Q: The target is chromosomal protein MC1: SNTRNFVLRDEEGNEHGVFTGKQPRQAALKAANRGDGTKSNPDVIRLRERGTKKVHVFKAWKEMVEAPKNRPDWMPEKISKPFVKKEKIEKIE

The starting binder is a nanobody, numbered sequentially along its chain: QVKLQESGGGLVQPGGSLRLSCASSVPLANLVTVGWYRQAPGKQRELVAGIFNYGATVYADSVKGRFTISRDDAKNTVFLQMNSLTTEDTAVYYCNAIQLVGNLFVHYWGQGTQVTVSS

A model of the two together, with the target as the first chain:
């Protein structure tokens, strides 16, 4: 399978961190897990695929959701689950 | 389906160290947790350590301070560094992954790797 590399861009255009995935959404979910977004106040994450000028833009957040009833005993009843929504693709100069 | 392959088990003297690896056939971000259980002869399988996809970790009390779980997302691999081993750590160690499918957890298990602590 082909693994693609994405770098996270901040609002100043600085790039840091490398997130992998077969698709931009997989990388975005990894970034959402490390962020502080909520459903009411989501993060905006910008991922540029290395070797391109395309920036994939997502809204990203985490919610505490009920763990399935077959959770192991050591796992809490609610777990953090990441969510993303694709917003757009931007091109950089 | 998720396939898990353990490695790194073996024979070690008390006080020694081993590092277990668990390679996943899917990206670790697709899994809720990856972790390690162990089972000694005649005993129930017990949690050793687990790591969530958001980075939080869980350890059994008996291994805290001696064992460290970590992950390398680029290699789809989870590691268990085991230090200060004692004979009580002798067991078959199993990698376990939990994936959320629909609204249910699905467990995947490796075949196990033997760790023997003996002088």
């Amino acid at each position: 399978s082909n693994t693609r590399n994405f770098v996270l861009r901040d609002e100043e255009g600085n790039e840091h961190g490398v997130f992998t995935g077969k698709q931009p959404r997989q990388a975005a979910l990894k970034a959402a897990n490390r962020g502080d977004g909520t459903k009411s106040n989501p993060d905006v994450i910008r991922l540029r695929e290395r070797g391109t000028k395309k920036v994939h833009v997502f809204k990203a957040w985490k919610e505490m959701v009920e763990a399935p009833k077959n959770r192991p005993d050591w796992m809490p009843e609610k777990i953090s689950k990441p969510f993303v929504k694709k917003e757009k693709i931007e091109k950089i100069e | 389906q998720v396939k898990l392959q353990e490695s790194g088990g073996g024979l070690v003297q008390p006080g020694g160290s081993l590092r277990l690896s668990c390679a996943s056939s899917v990206p670790l971000a697709n899994l809720v947790t990856v972790g390690w259980y162990r089972q000694a002869p005649g005993k129930q399988r017990e949690l050793v350590a687990g790591i969530f996809n958001y980075g939080a970790t869980v350890y059994a009390d008996s291994v805290k301070g001696r064992f460290t779980i970590s992950r390398d997302d680029a290699k789809n691999t989870v590691f268990l560094q085991m230090n200060s081993l004692t004979t009580e750590d002798t067991a078959v160690y199993y990698c376990n992954a939990i994936q959320l499918v629909g609204n249910l957890f699905v467990h995947y298990w490796g075949q196990g790797t033997q760790v023997t602590v003996s002088s």

A: All structures and binding effects here are computed predictions, not measurements.

Q: What happens with isoleucine in place of Asn30, in the binder's CDR1?

A: It is predicted to be tolerated, with no clear gain. Asn30 only grazes the target's Gln26, and the isoleucine design cannot be placed reliably enough to read its contacts. The starting sequence remains the working design.

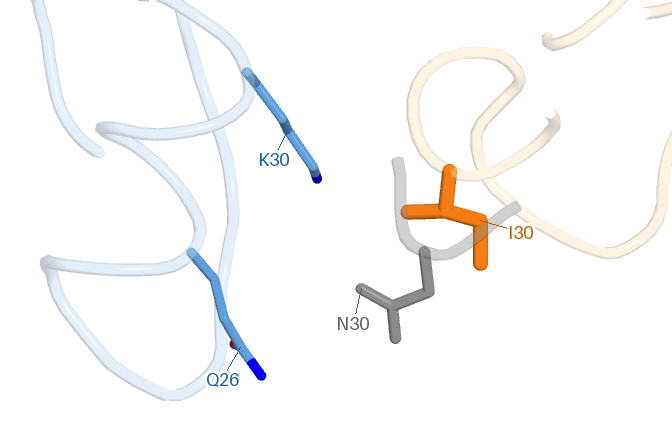
Isoleucine in place of Asn30 near the target's Gln26 and Lys30, with the old side chain gray, the new one orange and target residues blue. Dashes in these pictures mark polar contacts in a single prediction; only those that persist from model to model count as bonds in the text.

Q: And glycine in place of Asn53, in CDR2?

A: The predicted effect is neutral, so it is not kept. Asn53 brushes the target's Asn33 and may have little to lose, though the glycine design's position on the target is uncertain.

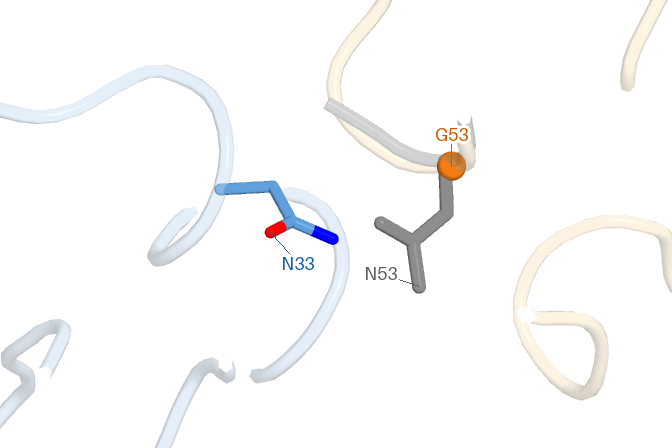
Glycine in place of Asn53 near the target's Asn33, overlaid on the earlier design's pose.

Q: What about isoleucine in place of Leu100, in CDR3?

A: That is expected to hurt, and Leu100 stays. Leucine rests against the target's Pro68. Isoleucine branches closer to the backbone and may fit that spot less well, but the model gives no dependable arrangement to check.

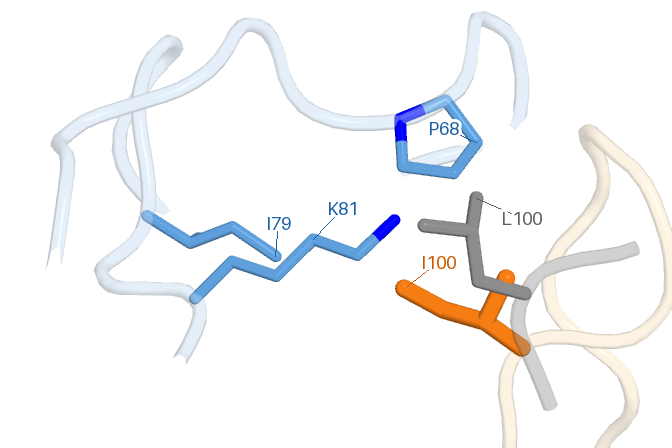
Isoleucine in place of Leu100, with the target's Pro68, Ile79 and Lys81.

Q: How does the binder fare with aspartate in place of Tyr54, tyrosine in place of Leu100 and phenylalanine in place of Leu104?

A: Together they are predicted to be advantageous, and this becomes the working design. Tyr100 keeps leucine's contact with the target's Pro68, offering a flat aromatic face of the kind proline stacks well against. Asp54 mostly gives up tyrosine's packing against the target's Asn33 and Ser80, while Phe104, like leucine, only skims Pro68 and Asn70. No single mutation can take the credit.

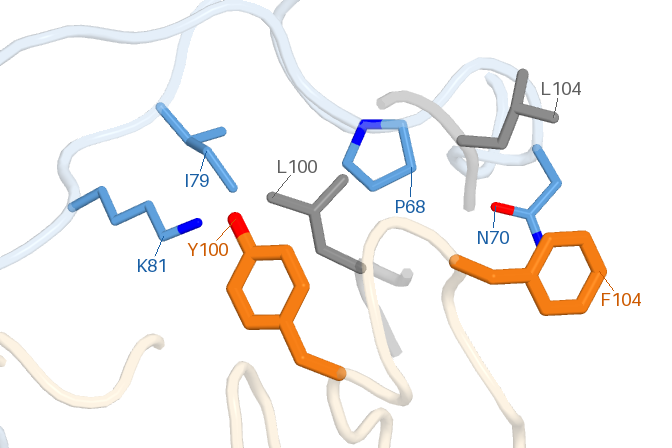
Tyrosine in place of Leu100 and phenylalanine in place of Leu104, with the target's Pro68, Asn70, Ile79 and Lys81.

Q: What about histidine in place of both Asn30 and Val32, with tyrosine in place of Phe104?

A: The combination is predicted to destabilize the complex and is dropped. His30 gains contact with the target's Lys30, His32 presses on Met75 and Ile79 where valine hardly reached, and the binder's Tyr100 also meets Ile79. Tyr104 stays peripheral. These added contacts do not explain the loss, although a polar histidine may be poorly suited to those two greasy side chains.

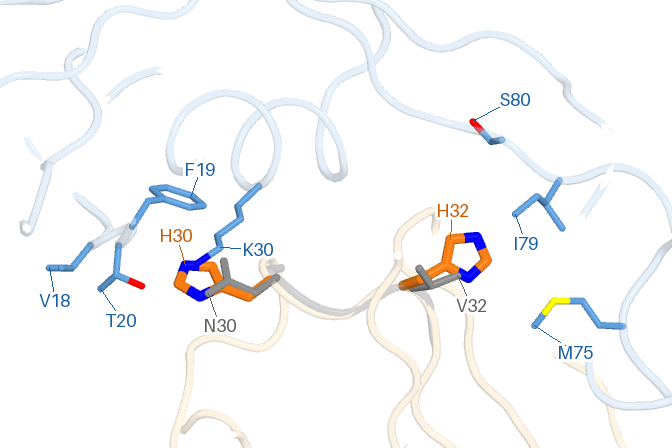
Histidine in place of Asn30 and Val32, with the old binder overlaid on the new pose and target residues including Lys30, Met75 and Ile79.

Q: What does tyrosine in place of His107, in CDR3, do?

A: It is expected to help, and it joins the working design. His107 has no consistent contact, whereas Tyr107 hydrogen-bonds to the backbone of the target's Asn70 and lies against Pro72. The longer side chain seems to suit this target loop, with a ring for the proline and a hydroxyl for the backbone.

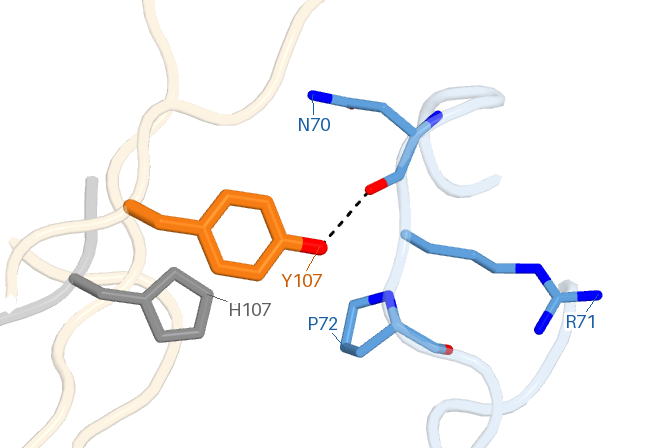
Tyrosine in place of His107, with the target's Asn70, Arg71 and Pro72.

Q: And lysine in place of Asn103, together with valine in place of Tyr107?

A: This pair is predicted to be highly damaging and is discarded. Asn103 is only in glancing contact with the target's Pro68, while Tyr107 holds Asn70 and Pro72. Valine has neither tyrosine's reach nor its hydroxyl, a plausible cause, but the binding arrangement is unresolved and the lysine may contribute.

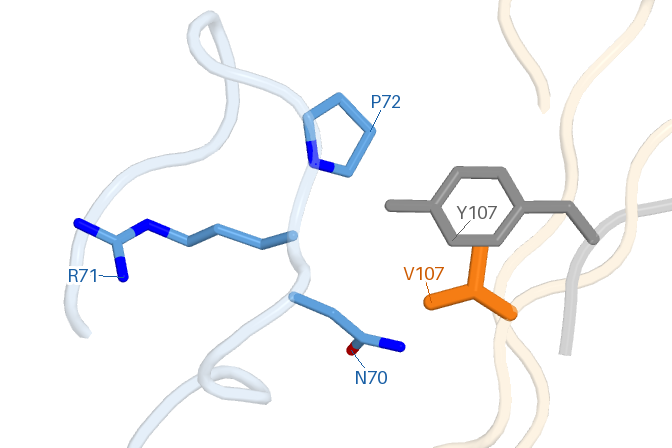
Valine in place of Tyr107, with the target's Asn70, Arg71 and Pro72.

Q: What about isoleucine in place of Thr57, in CDR2?

A: No real change is predicted. Neither side chain makes lasting contact with the target, so the extra hydrophobic surface has no apparent partner. Thr57 stays.

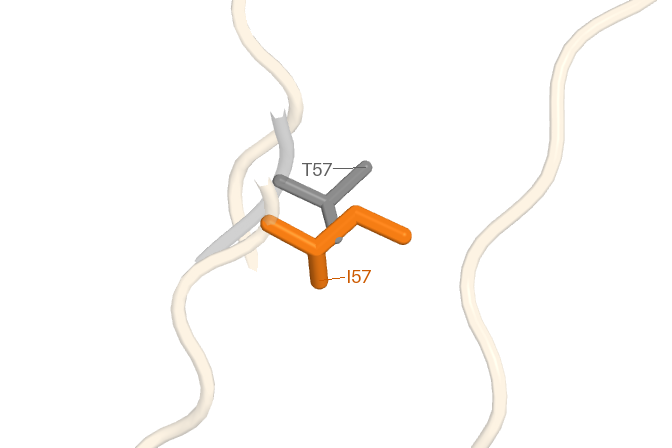
Isoleucine in place of Thr57, with no target residue close enough to draw.

Q: And valine in place of Tyr100?

A: That is expected to hurt badly, so tyrosine is retained. In the working design, Tyr100 lies against both Pro68 and Lys81 of the target. Valine holds on to neither, probably because it is too short.

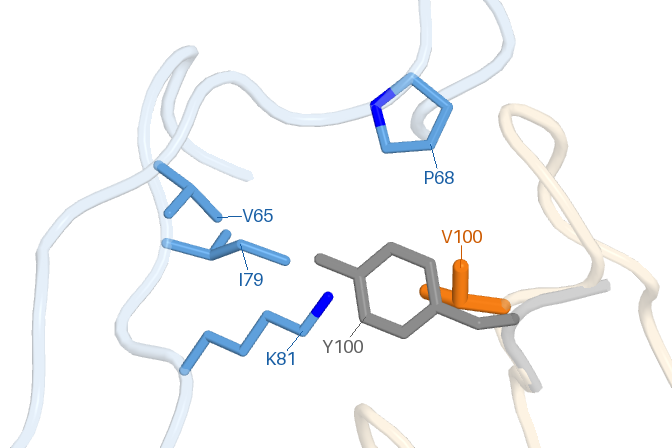
Valine in place of Tyr100, with the target's Val65, Pro68, Ile79 and Lys81.

Q: What comes of valine in place of Thr33, in CDR1, plus glycine in place of Asn53?

A: The pair is predicted to stabilize the complex, and both mutations carry forward. Val33 sits against the target's Trp74 as threonine did, but swaps a hydroxyl for a methyl, which may suit the indole ring better. Position 53 still only brushes the target's Asn33. Glycine alone looked neutral earlier, but that was in a different background, so the credit remains unassigned.

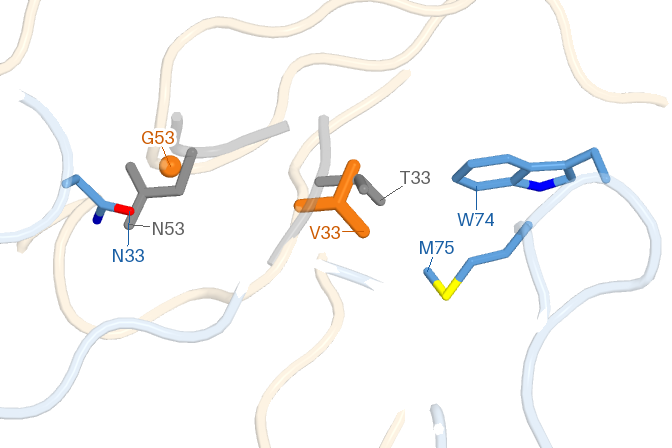
Valine in place of Thr33 and glycine in place of Asn53, with the target's Asn33, Trp74 and Met75.

Q: How about threonine in place of Asn103, in CDR3?

A: It is predicted to be tolerated, without a gain that would keep it. Both small polar side chains sit at the fringe of the interface, scarcely meeting the target's Pro68.

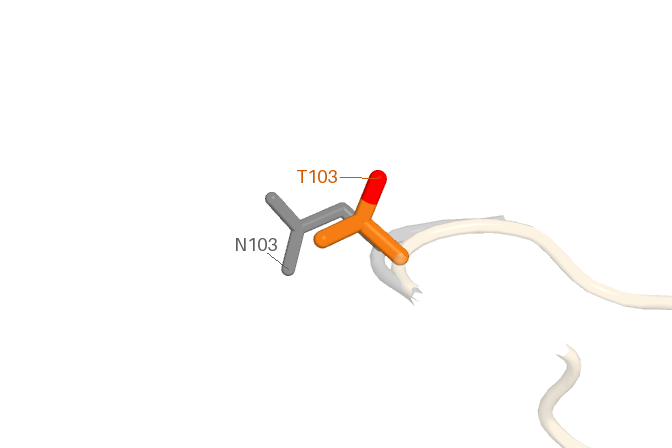
Threonine in place of Asn103, with no target residue close enough to draw.

Q: And alanine in place of Val32, with tyrosine in place of Phe105, in CDR3?

A: These are predicted to destabilize the complex severely, and neither is kept. Phe105 nestles among the target's Ala67, Pro68, Asn70, Arg71, Pro72 and Met75. Tyr105 keeps the backbone hydrogen bond to Asn70 but loses packing against Asn70 and Pro72, while the binder's Tyr100 trades Pro68 for Ile79. Ala32 loses valine's faint contact with Ile79. The added hydroxyl may crowd a snug site, though the two mutations cannot be separated.

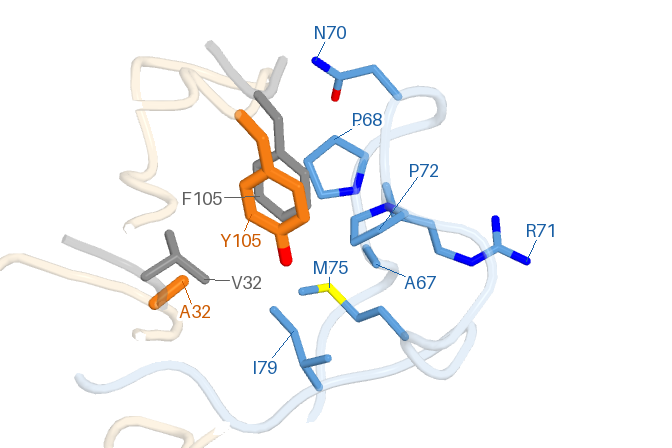
Tyrosine in place of Phe105 and alanine in place of Val32, with target residues including Pro68, Asn70, Pro72, Met75 and Ile79.

Q: What does threonine in place of Tyr100 do?

A: It is predicted to be damaging, and the working design stands. Like valine, this short, branched residue loses the target's Pro68 and Lys81, again suggesting that reach matters. The binder's framework residue Asp73 also comes away from the target's Lys30.

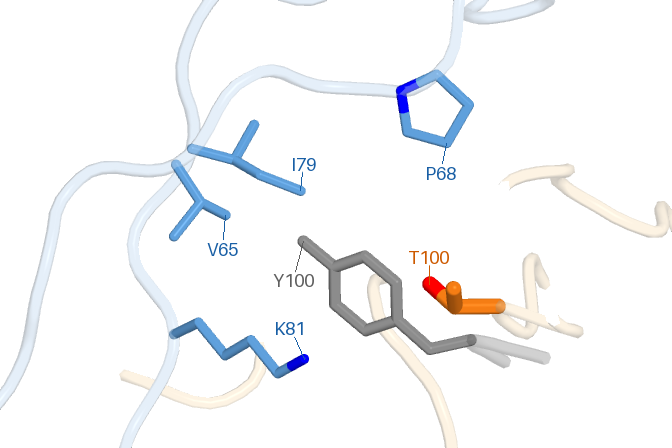
Threonine in place of Tyr100, with the target's Val65, Pro68, Ile79 and Lys81.

Q: What about aspartate in place of Tyr100, serine in place of Phe104 and valine in place of Tyr107?

A: The set is expected to hurt greatly and is dropped. It removes three aromatic rings from CDR3, including the tyrosines that engage the target's Pro68, Lys81, Asn70 and Pro72. That is the likely cost, but the model cannot place this binder with confidence or show which loss matters most.

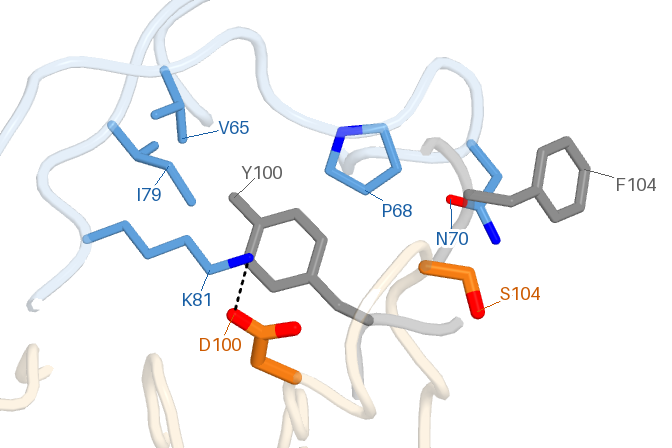
Aspartate in place of Tyr100 and serine in place of Phe104, with target residues including Pro68, Asn70 and Lys81.

Q: And leucine in place of Phe105?

A: On its own, this mutation is predicted to be very damaging, so Phe105 stays. Leucine preserves the backbone hydrogen bond to the target's Asn70 and much of the packing, but loses Ala67 and Pro72. The binder's Asp73 also loses the target's Lys30. Hydrophobicity alone seems insufficient where a broad, flat ring can span the loop.

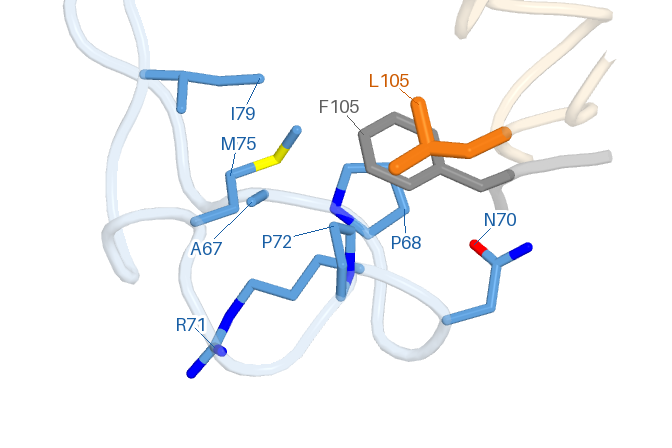
Leucine in place of Phe105, with target residues including Ala67, Pro68, Asn70, Pro72 and Met75.

Q: What does isoleucine in place of Asn30 do in the current working design?

A: Here it is predicted to be advantageous, and it is adopted. Ile30 settles against Gln26 on a target helix, which asparagine only grazed, perhaps by covering the nonpolar stem of the glutamine. The same mutation looked neutral at the start, so its value appears to depend on the rest of the binder.

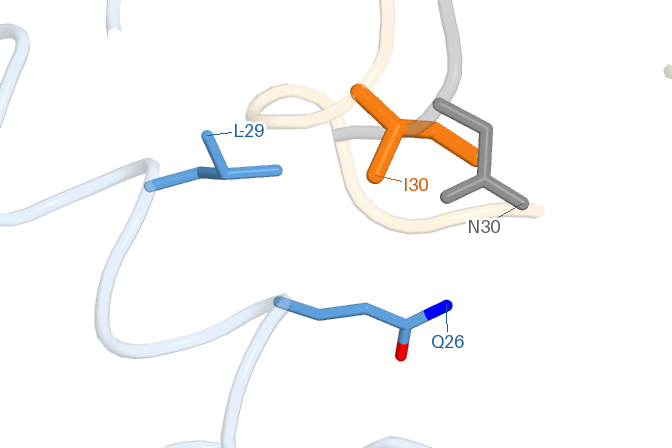
Isoleucine in place of Asn30, with the target's Gln26 and Leu29.

Q: And threonine in place of Asn103, in this background?

A: Again the prediction is essentially unchanged. Either residue makes only marginal contact with the target's Pro68, and Asn103 stays.

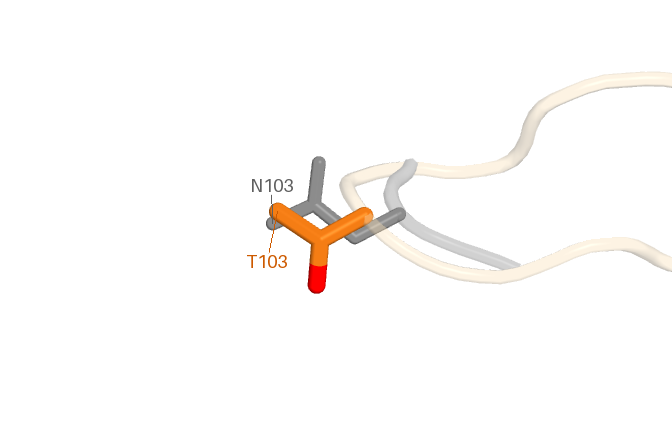
Threonine in place of Asn103, with no target residue near enough to show.

Q: What about lysine in place of Gln99, in CDR3?

A: It is expected neither to help nor to hurt, and is not kept. Neither residue engages the target consistently, so the new charge has no evident partner there.

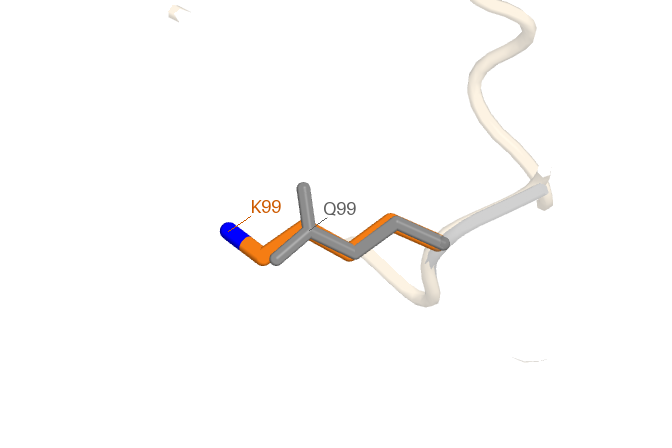
Lysine in place of Gln99, with no target residue close enough to draw.

Q: And lysine in place of Gln99, combined with threonine in place of both Asn103 and Val106?

A: The three are predicted to be tolerated, leaving the working design as it is. Positions 99 and 106 stay clear of the target before and after, and position 103 still only skims Pro68.

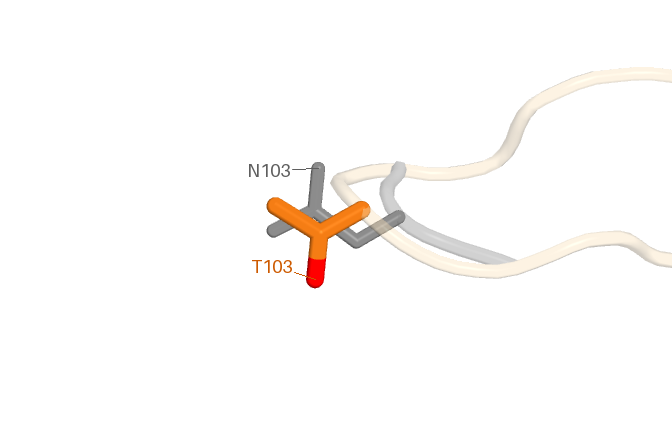
Threonine in place of Asn103 in the combined design, with no target residue close enough to draw.

Q: Which design comes out best overall?

A: The one carrying Ile30, Val33, Gly53, Asp54, Tyr100, Phe104 and Tyr107. It is predicted to bind far better than the start, with moderate confidence in the modelled interface. Its sequence is: QVKLQESGGGLVQPGGSLRLSCASSVPLAILVVVGWYRQAPGKQRELVAGIFGDGATVYADSVKGRFTISRDDAKNTVFLQMNSLTTEDTAVYYCNAIQYVGNFFVYYWGQGTQVTVSS

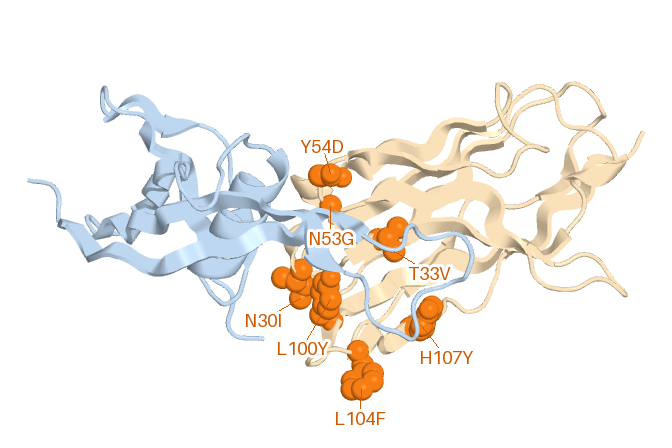
The whole final complex, with the target pale blue, the binder pale orange and side chains that differ from the start as orange spheres.

Q: What does this target want from a binder?

A: The predictions favor aromatic CDR3 side chains around the target's proline-rich loop. Phe105 spans Ala67, Pro68, Asn70, Arg71, Pro72 and Met75. Tyr100 reaches Pro68 and Lys81, while Tyr107 hydrogen-bonds to the Asn70 backbone and joins the binder's Ile98 against Pro72.

They also favor a largely hydrophobic cradle for the target's Trp74, made of the binder's Val33, Leu47, Phe52 and Val58, with a hydrogen bond from Tyr37. On the target's helical surface, nonpolar Ala29 and Ile30 meet Lys30 and Gln26, and the binder's Asp73 forms a salt bridge with Arg34. Several of these binder residues are never varied, so their roles rest on modelled contacts alone.

The predictions argue against short or beta-branched residues at binder position 100 and against leucine at 105. Tyrosine at 105, valine at 107 and histidines at 30 and 32 are also suspect, though each appears only in combinations. The mutations tried at 57, 99 and 106, and threonine at 103, offer no predicted gain.